# Side-chain edits in a minibinder against a CHY-type domain-containing protein

The starting design is a helical, 83-residue minibinder that sits mainly against loops of its target, a CHY-type domain-containing protein.

Target sequence: MKSVHGVPVYGVDLDAETRCAHYDSDRDVVALRFGCCDSYYACHACHEAVTDHEAQVWPRSRFDEAAVLCGVCGATLTPEAYFDAANRCPACDAAFNPGCRAHRDRYFETE

Starting design: SEEEREEMREYYLEELEEIKEEAEAMIERRAKKAKSGKAARELRRELRRIKRRARRILRRLIRRGLFEGYDEAELEGLIFPGP

Folding the sequences together gives this model.
Amino acid sequence: MKSVHGVPVYGVDLDAETRCAHYDSDRDVVALRFGCCDSYYACHACHEAVTDHEAQVWPRSRFDEAAVLCGVCGATLTPEAYFDAANRCPACDAAFNPGCRAHRDRYFETE
Amino acid sequence: SEEEREEMREYYLEELEEIKEEAEAMIERRAKKAKSGKAARELRRELRRIKRRARRILRRLIRRGLFEGYDEAELEGLIFPGP
């Protein structure tokens, strides 16, 4: 666990902006909340590595809650705010990896 | 010719996609085993090697003018794996 702007984030070899052993590019600065354990992880592989249960995506019934953390500034976003943000943090303008948004089915219930 | 340039562009994009898939497969295969310590550091090191290989190809293609109108950051976002 690493505290990132006061938010607990779990994963493997995390830095201060939520990069991990699996994804450590300059733009890999989001953490995602999982429906199974209600916690932020740096990526899907971090969740698989550090837990003993199968991942459950963030459910649509909870899309009114924040489920994405910007590791640069600590802003938390609903899934829809994240999808609409065009791969940039709406609070601090940090660039996000578009590959993460492209993999939305890994993290969010889409239908 | 422009046709030859388009074919060369497509050939190298496929090669870069294969490298991206190699990185994703390594992450999926090793996530449970690379939980901390030496195993996690080794995985990070191997992923960085894969990414360096892709970056060298990308920079060569940019220098050859095969991706005019694209900046390097846009191309990296399309080619390197994302979470």
């Amino acid at each position: 666990m690493k505290s990132v702007h006061g938010v607990p984030v779990y994963g493997v070899d995390l830095d201060a902006e939520t990069r991990c052993a699996h994804y450590d590019s300059d733009r890999d600065v989001v953490a995602l909340r999982f429906g199974c354990c209600d916690s932020y992880y740096a990526c899907h592989a971090c969740h698989e590595a550090v837990t003993d249960h199968e991942a459950q995506v963030w459910p649509r019934s909870r899309f009114d809650e924040a489920a994405v953390l910007c590791g640069v500034c600590g802003a938390t976003l609903t899934p829809e705010a994240y999808f609409d943000a065009a791969n940039r943090c709406p609070a601090c303008d940090a660039a996000f990896n578009p590959g993460c948004r492209a993999h939305r089915d890994r993290y969010f219930e889409t239908e | 010719s422009e046709e030859e340039r388009e074919e060369m562009r497509e050939y190298y994009l496929e090669e870069l996609e294969e490298i991206k898939e190699e990185a994703e497969a390594m992450i999926e295969r090793r996530a449970k085993k690379a939980k901390s310590g030496k195993a996690a550091r080794e995985l990070r090191r191997e992923l960085r090697r894969i990414k360096r290989r892709a970056r060298r190809i990308l920079r060569r293609l940019i220098r050859r003018g095969l991706f005019e109108g694209y900046d390097e950051a846009e191309l990296e976002g399309l080619i390197f794996p994302g979470p």

Binder I27 and L47 rest against target H22, and I27 also meets target Y23. From helix 2, binder R44, R48 and K51 form salt bridges with target D24. Binder A31 and K32, in helix 1, lie against target E48, while the binder's C-terminal backbone hydrogen-bonds to target H103 and R106.

All structures and binding outcomes here are computed; none is measured. Each mutant is built on the template, meaning the best design so far, and compared with it.

## 1. Positions 27, 44, 48 and 51

The binder edits are I to F at position 27, R to K at 44, R to E at 48 and K to F at 51. The isoleucine contacts target H22 and Y23; the others pair with target D24. Calculations indicate that this set strongly disfavors complex formation. No reliable pose emerges, plausibly because the positive cluster around target D24 is dismantled.

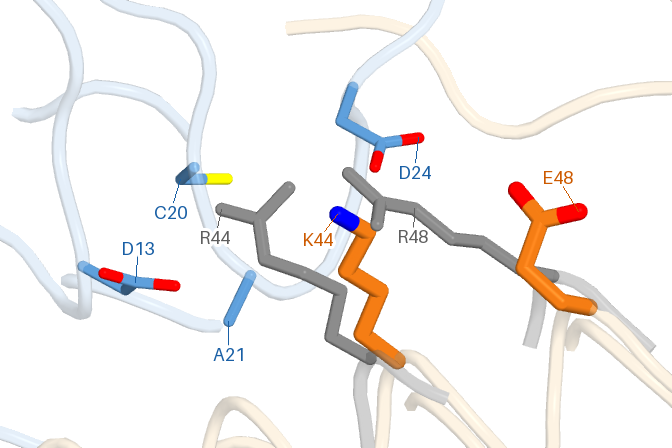
R to K at 44 and R to E at 48 are overlaid on the template's pose, with old side chains gray, new ones orange and target D13, C20, A21 and D24 blue. Dashes in these pictures mark polar contacts in a single prediction; the text follows the consensus of the predictions, so the two can differ.

## 2. Positions 27, 48, 81 and 82

This mutant changes I to V at position 27, R to E at 48, P to L at 81 and G to K at 82. The originals touch target H22, Y23, D24, H103 and R106, and graze N97. With these edits, the target is expected to find the binder a far looser partner. Its placement becomes uncertain; repulsion between binder E48 and target D24 may contribute.

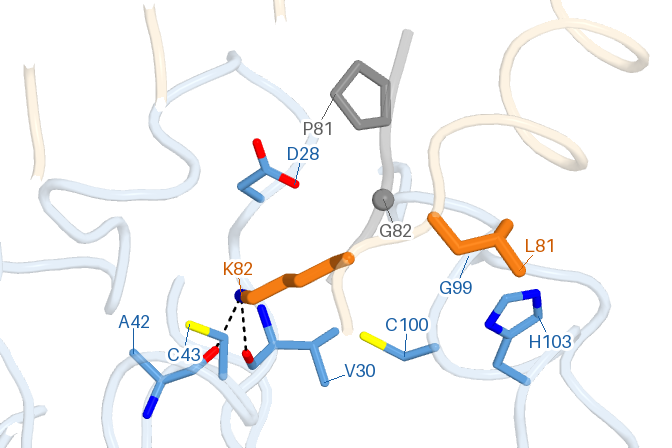
G to K at 82 and P to L at 81 appear with target D28, C100 and H103.

## 3. Position 40

A to Q at position 40 replaces a helix 2 residue that grazes target V12 and A21. When it is introduced, predicted binding declines sharply. No dependable pose remains, suggesting too little room for glutamine.

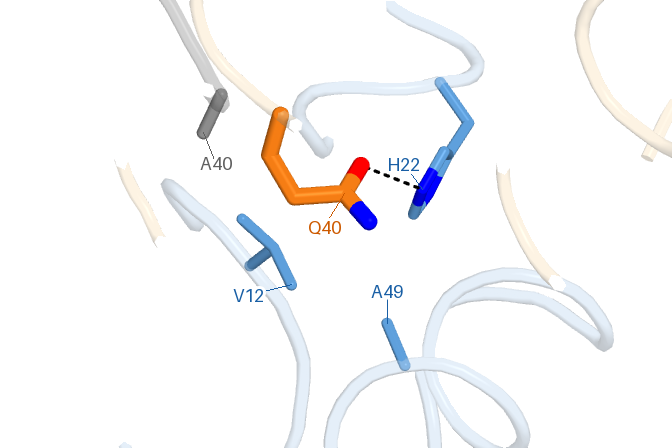
A to Q at 40 appears with target V12, H22 and A49.

## 4. Positions 24, 31, 35 and 44

The edits are E to R at position 24, A to P at 31, K to Y at 35 and R to E at 44. The originals' target partners include, respectively, Y23 and R106; A45 and E48; V12 and A49, faintly; and D13 and D24. Calculations strongly disfavor this complex. No clear pose emerges; the charge reversals and a helix-breaking proline are all plausible causes.

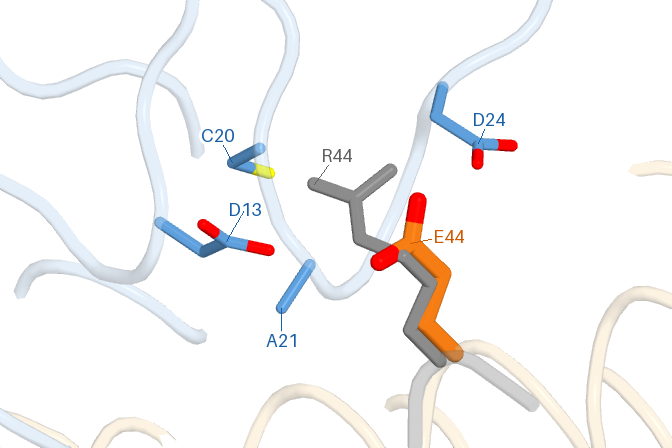
R to E at 44 is overlaid on the template's pose near target D13 and D24.

## 5. Position 83

P to D at position 83 alters the last residue, which nestles against target Y23, D28 and C100. The target is predicted to find this a much looser partner. The binder cannot be placed reliably, perhaps because aspartate loses nonpolar contact and repels target D28.

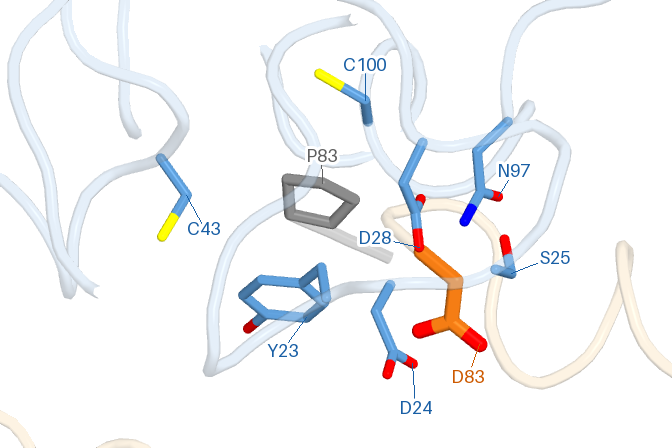
P to D at 83 is overlaid on the template's pose near target Y23, D28 and C100.

## 6. Position 36

S to K at position 36 changes a loop residue without lasting target contact. Predicted binding improves, and the edit is carried forward. The lysine also lacks a steady partner, although binder E24 now leans on target Y23. The contacts offer no clear explanation.

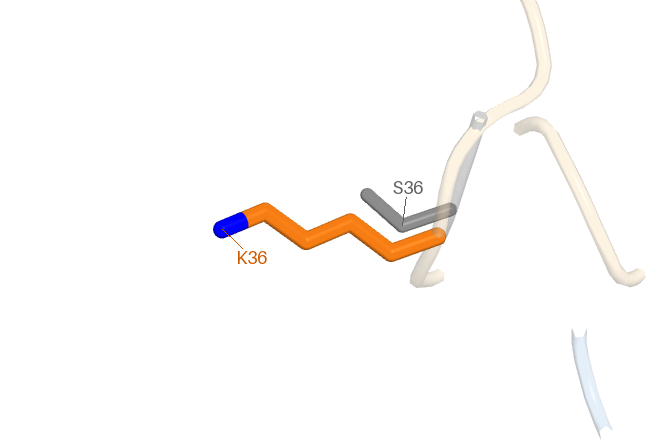
S to K at 36 is shown with no target residue nearby.

## 7. Positions 24, 41, 76 and 80

This mutant combines E to F at position 24, R to A at 41, E to D at 76 and F to W at 80. The originals respectively hydrogen-bond to target Y23, graze D13, pair with R27 and rest on S25. Calculations indicate that the combination strongly disfavors binding. The new aromatics only brush the target, and the other two lose contact. Binder R44 and R48 also lose salt bridges to target D13 and D24, respectively, which probably adds to the cost.

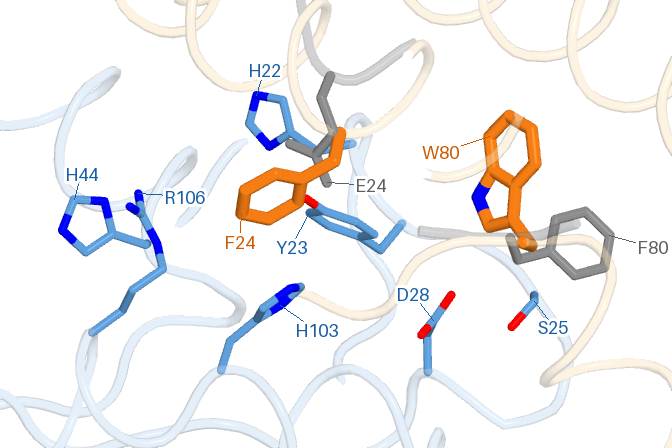
E to F at 24 and F to W at 80 appear with target H22, Y23 and S25.

## 8. Positions 24, 34, 41 and 44

The edits are E to Q at position 24, A to P at 34, R to L at 41 and R to K at 44. Binder E24 contacts target Y23, binder A34 and R41 graze target V12 and D13, and binder R44 bridges target D13 and D24. A far looser partner is predicted. No trustworthy pose results; lysine may fail to reproduce arginine's hydrogen bonds, though that edit is not isolated.

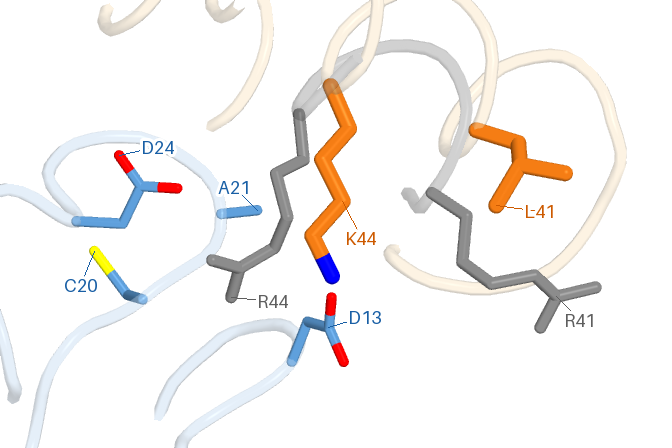
R to K at 44 and R to L at 41 are overlaid on the template's pose near target D13 and D24.

## 9. Position 83

P to F at position 83 replaces the proline lying against target Y23 and C100. Modelled binding declines. Phenylalanine reaches target V30, C100 and Y107, and the tail gains other contacts, but binder E24 loses target Y23 and binder G82 its bond to target H103. The rearrangement seemingly costs more than it returns.

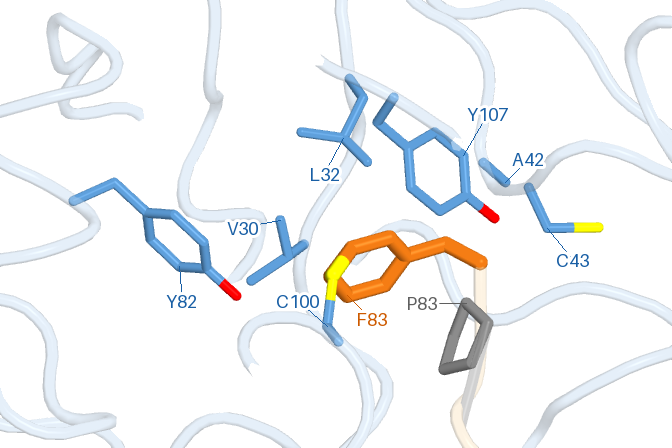
P to F at 83 appears with target V30, C100 and Y107.

## 10. Positions 51, 78 and 79

K to R at position 51 accompanies L to M at 78 and I to V at 79. Only the lysine has a steady partner, target D24. Calculations indicate that the edits favor complex formation, and all three are kept. Binder R51 hydrogen-bonds to the backbone of target H22, and the backbone of binder F80 to target N97; either bond may help.

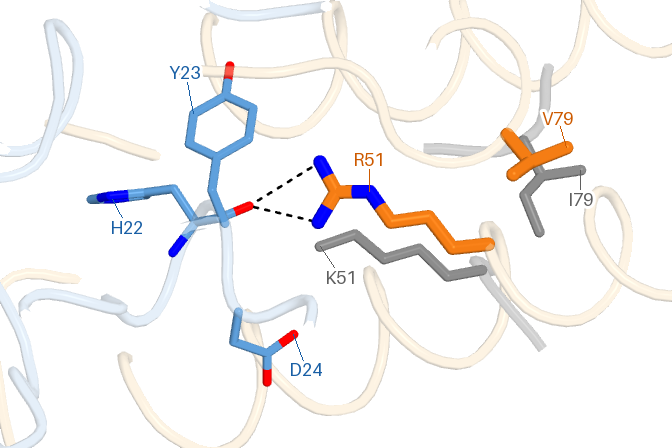
K to R at 51 and I to V at 79 appear with target H22, Y23 and D24.

## 11. Positions 30, 50, 58 and 62

The edits are R to G at position 30, I to E at 50, L to I at 58 and I to L at 62, all helical sites without persistent target contact. The target is expected to find this a tighter partner, and it becomes the template. The new residues likewise lack partners. Elsewhere, binder A31 and K32 engage target E48 and binder E74 meets target P98, while binder E24 releases target Y23 and R106. The benefit appears indirect.

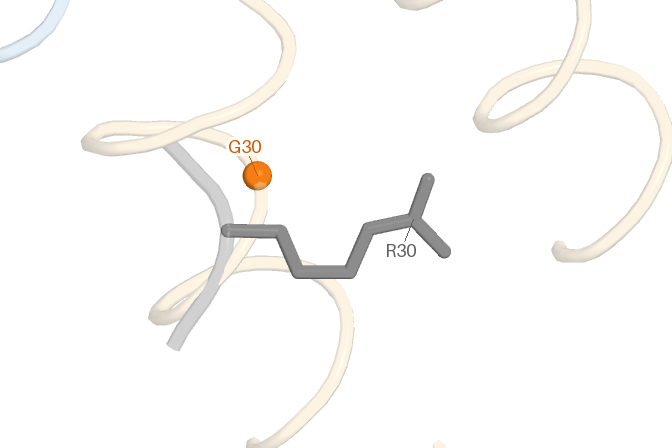
R to G at 30 is shown with no target residue nearby.

## 12. Position 41

R to A at position 41 removes a side chain that only skims target D13. Predicted binding declines. Alanine makes no lasting contact, so the loss may reflect weaker long-range attraction to that aspartate.

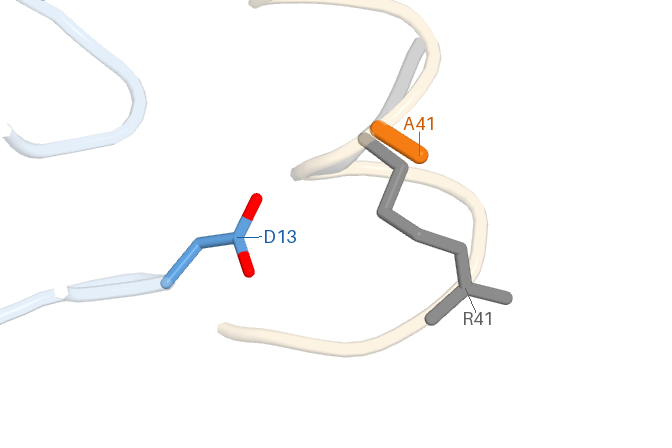
R to A at 41 appears with target D13.

## 13. Position 51

R to K at position 51 replaces an arginine that now lightly touches target H22, D24 and S25. Calculations indicate that this reversal disfavors binding. Lysine pairs with target D24 and hydrogen-bonds to target S25, yet binder K32 and E74 lose their links to target E48 and P98. Arginine may support better overall seating.

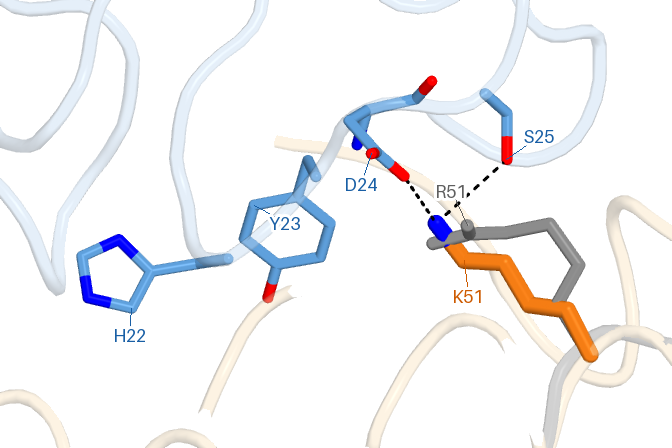
R to K at 51 appears with target H22, D24 and S25.

## 14. Position 80

F to Q at position 80 changes a residue whose backbone bonds to target N97. A looser partner is predicted. Glutamine hydrogen-bonds to target S25 and rests on N97, and its neighbors engage target Y23, but contacts with target E48, P98 and G99 disappear. Phenylalanine may hold the tail in a more useful position.

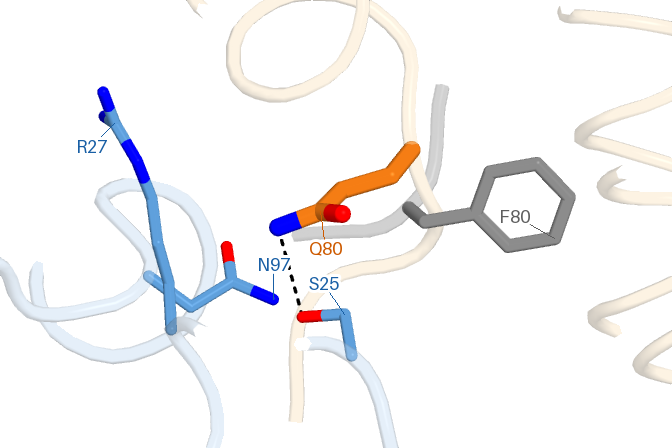
F to Q at 80 appears with target S25, R27 and N97.

## 15. Positions 13, 36, 51 and 69

This mutant carries L to Q at position 13, K to S at 36, R to K at 51 and G to Q at 69. Only the arginine brushes the target, around D24. Computed binding falls steeply. Binder K51 again engages target D24 and S25, while binder R44 slips off target A21. Undoing two favorable edits probably contributes.

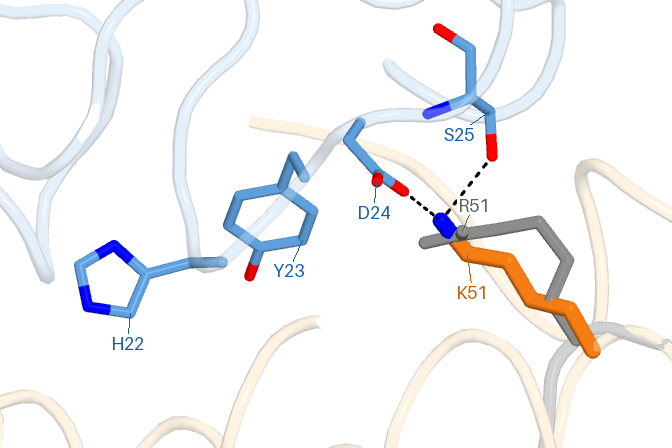
R to K at 51 is drawn with target H22, Y23, D24 and S25.

## 16. Position 27

I to K at position 27 replaces the side chain seated against target H22 and Y23. Calculations indicate that this strongly disfavors complex formation. Lysine keeps both contacts and hydrogen-bonds to the tyrosine, but binder K32 and P81 lose their bonds to target E48 and C100. Partly burying a charge against these rings may be costly.

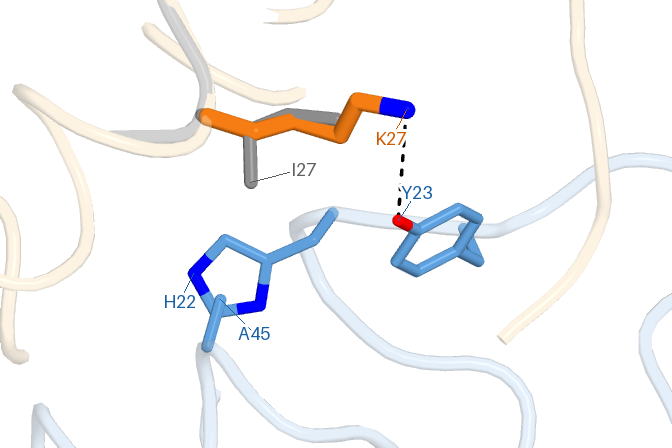
I to K at 27 appears with target H22, Y23 and A45.

## 17. Positions 32, 36, 73 and 83

The edits are K to H at position 32, K to Q at 36, A to L at 73 and P to W at 83. Binder K32 pairs with target E48 and binder P83 touches target Y23, D28 and C43; the others make little or no contact. The target is expected to find this a far looser partner. Histidine hydrogen-bonds to target E48, leucine meets target R27, and tryptophan spreads across a patch including target V30, L32 and Y107. Losing the salt bridge and the contact with target P98 may outweigh these gains.

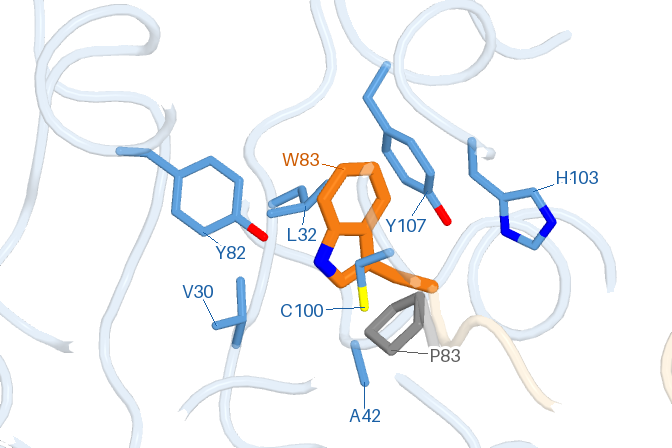
P to W at 83 appears with target V30, L32 and Y107.

## 18. Positions 48, 73 and 74

R to I at position 48 joins A to L at 73 and E to K at 74. The originals respectively pair with target D24, graze target R27 and P98, and rest on target P98. Predicted binding declines sharply. No credible pose remains; the missing salt bridge is one possible cause.

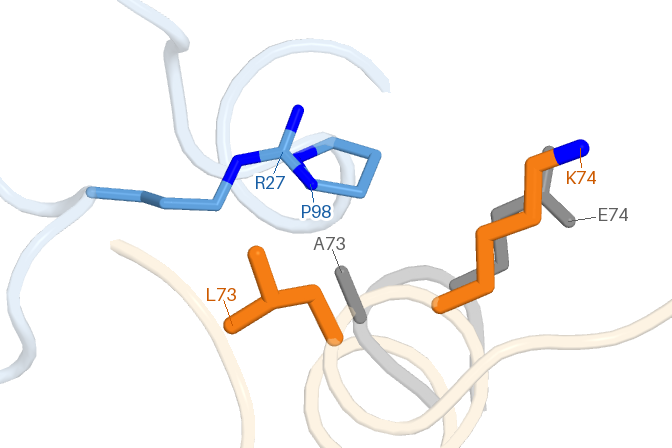
A to L at 73 and E to K at 74 appear with target R27 and P98.

## The resulting design and what the predictions favor

Mutant 11, which retains the edits of mutants 6 and 10, is the best overall. It has a confidently modelled interface and is predicted to bind far better than the start.

Final sequence: SEEEREEMREYYLEELEEIKEEAEAMIERGAKKAKKGKAARELRRELRRERRRARRIIRRLLRRGLFEGYDEAELEGMVFPGP

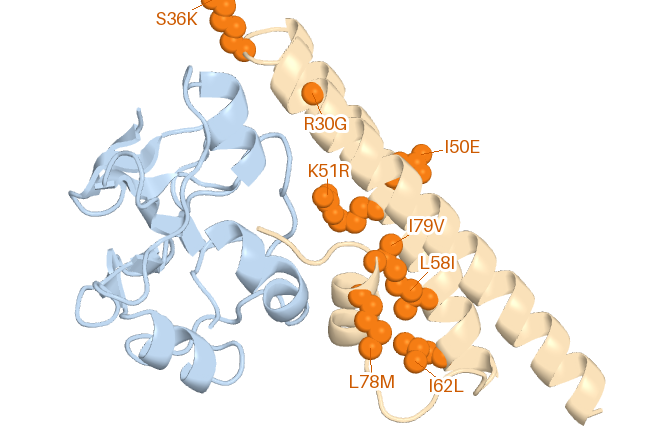
The final complex shows the target in pale blue and the binder in pale orange, with side chains changed from the start as orange spheres.

The predictions favor a positive helix 2 facing target D13 and D24, with arginine at binder positions 41, 44, 48 and 51. Single edits support 41 and 51, whereas 44 and 48 are only changed in combination. Nonpolar binder I27 and L47 cover the target's H22 and Y23 patch, small binder A31 fits against target A45 and E48, and binder K32 pairs with that glutamate. Lysine is favored over serine at binder position 36 despite lacking a steady contact.

Binder E74 rests on target P98, and the binder's tail, F80 to P83, makes backbone hydrogen bonds with target N97, C100 and H103. Phenylalanine at 80 and proline at 83 outperform every replacement tried.

The predictions argue against stripping positive charge from helix 2, placing lysine at binder position 27 or glutamine at 40, and ending the tail with an acidic or bulky aromatic residue. They also caution against gaining local contacts at the expense of those elsewhere in the interface.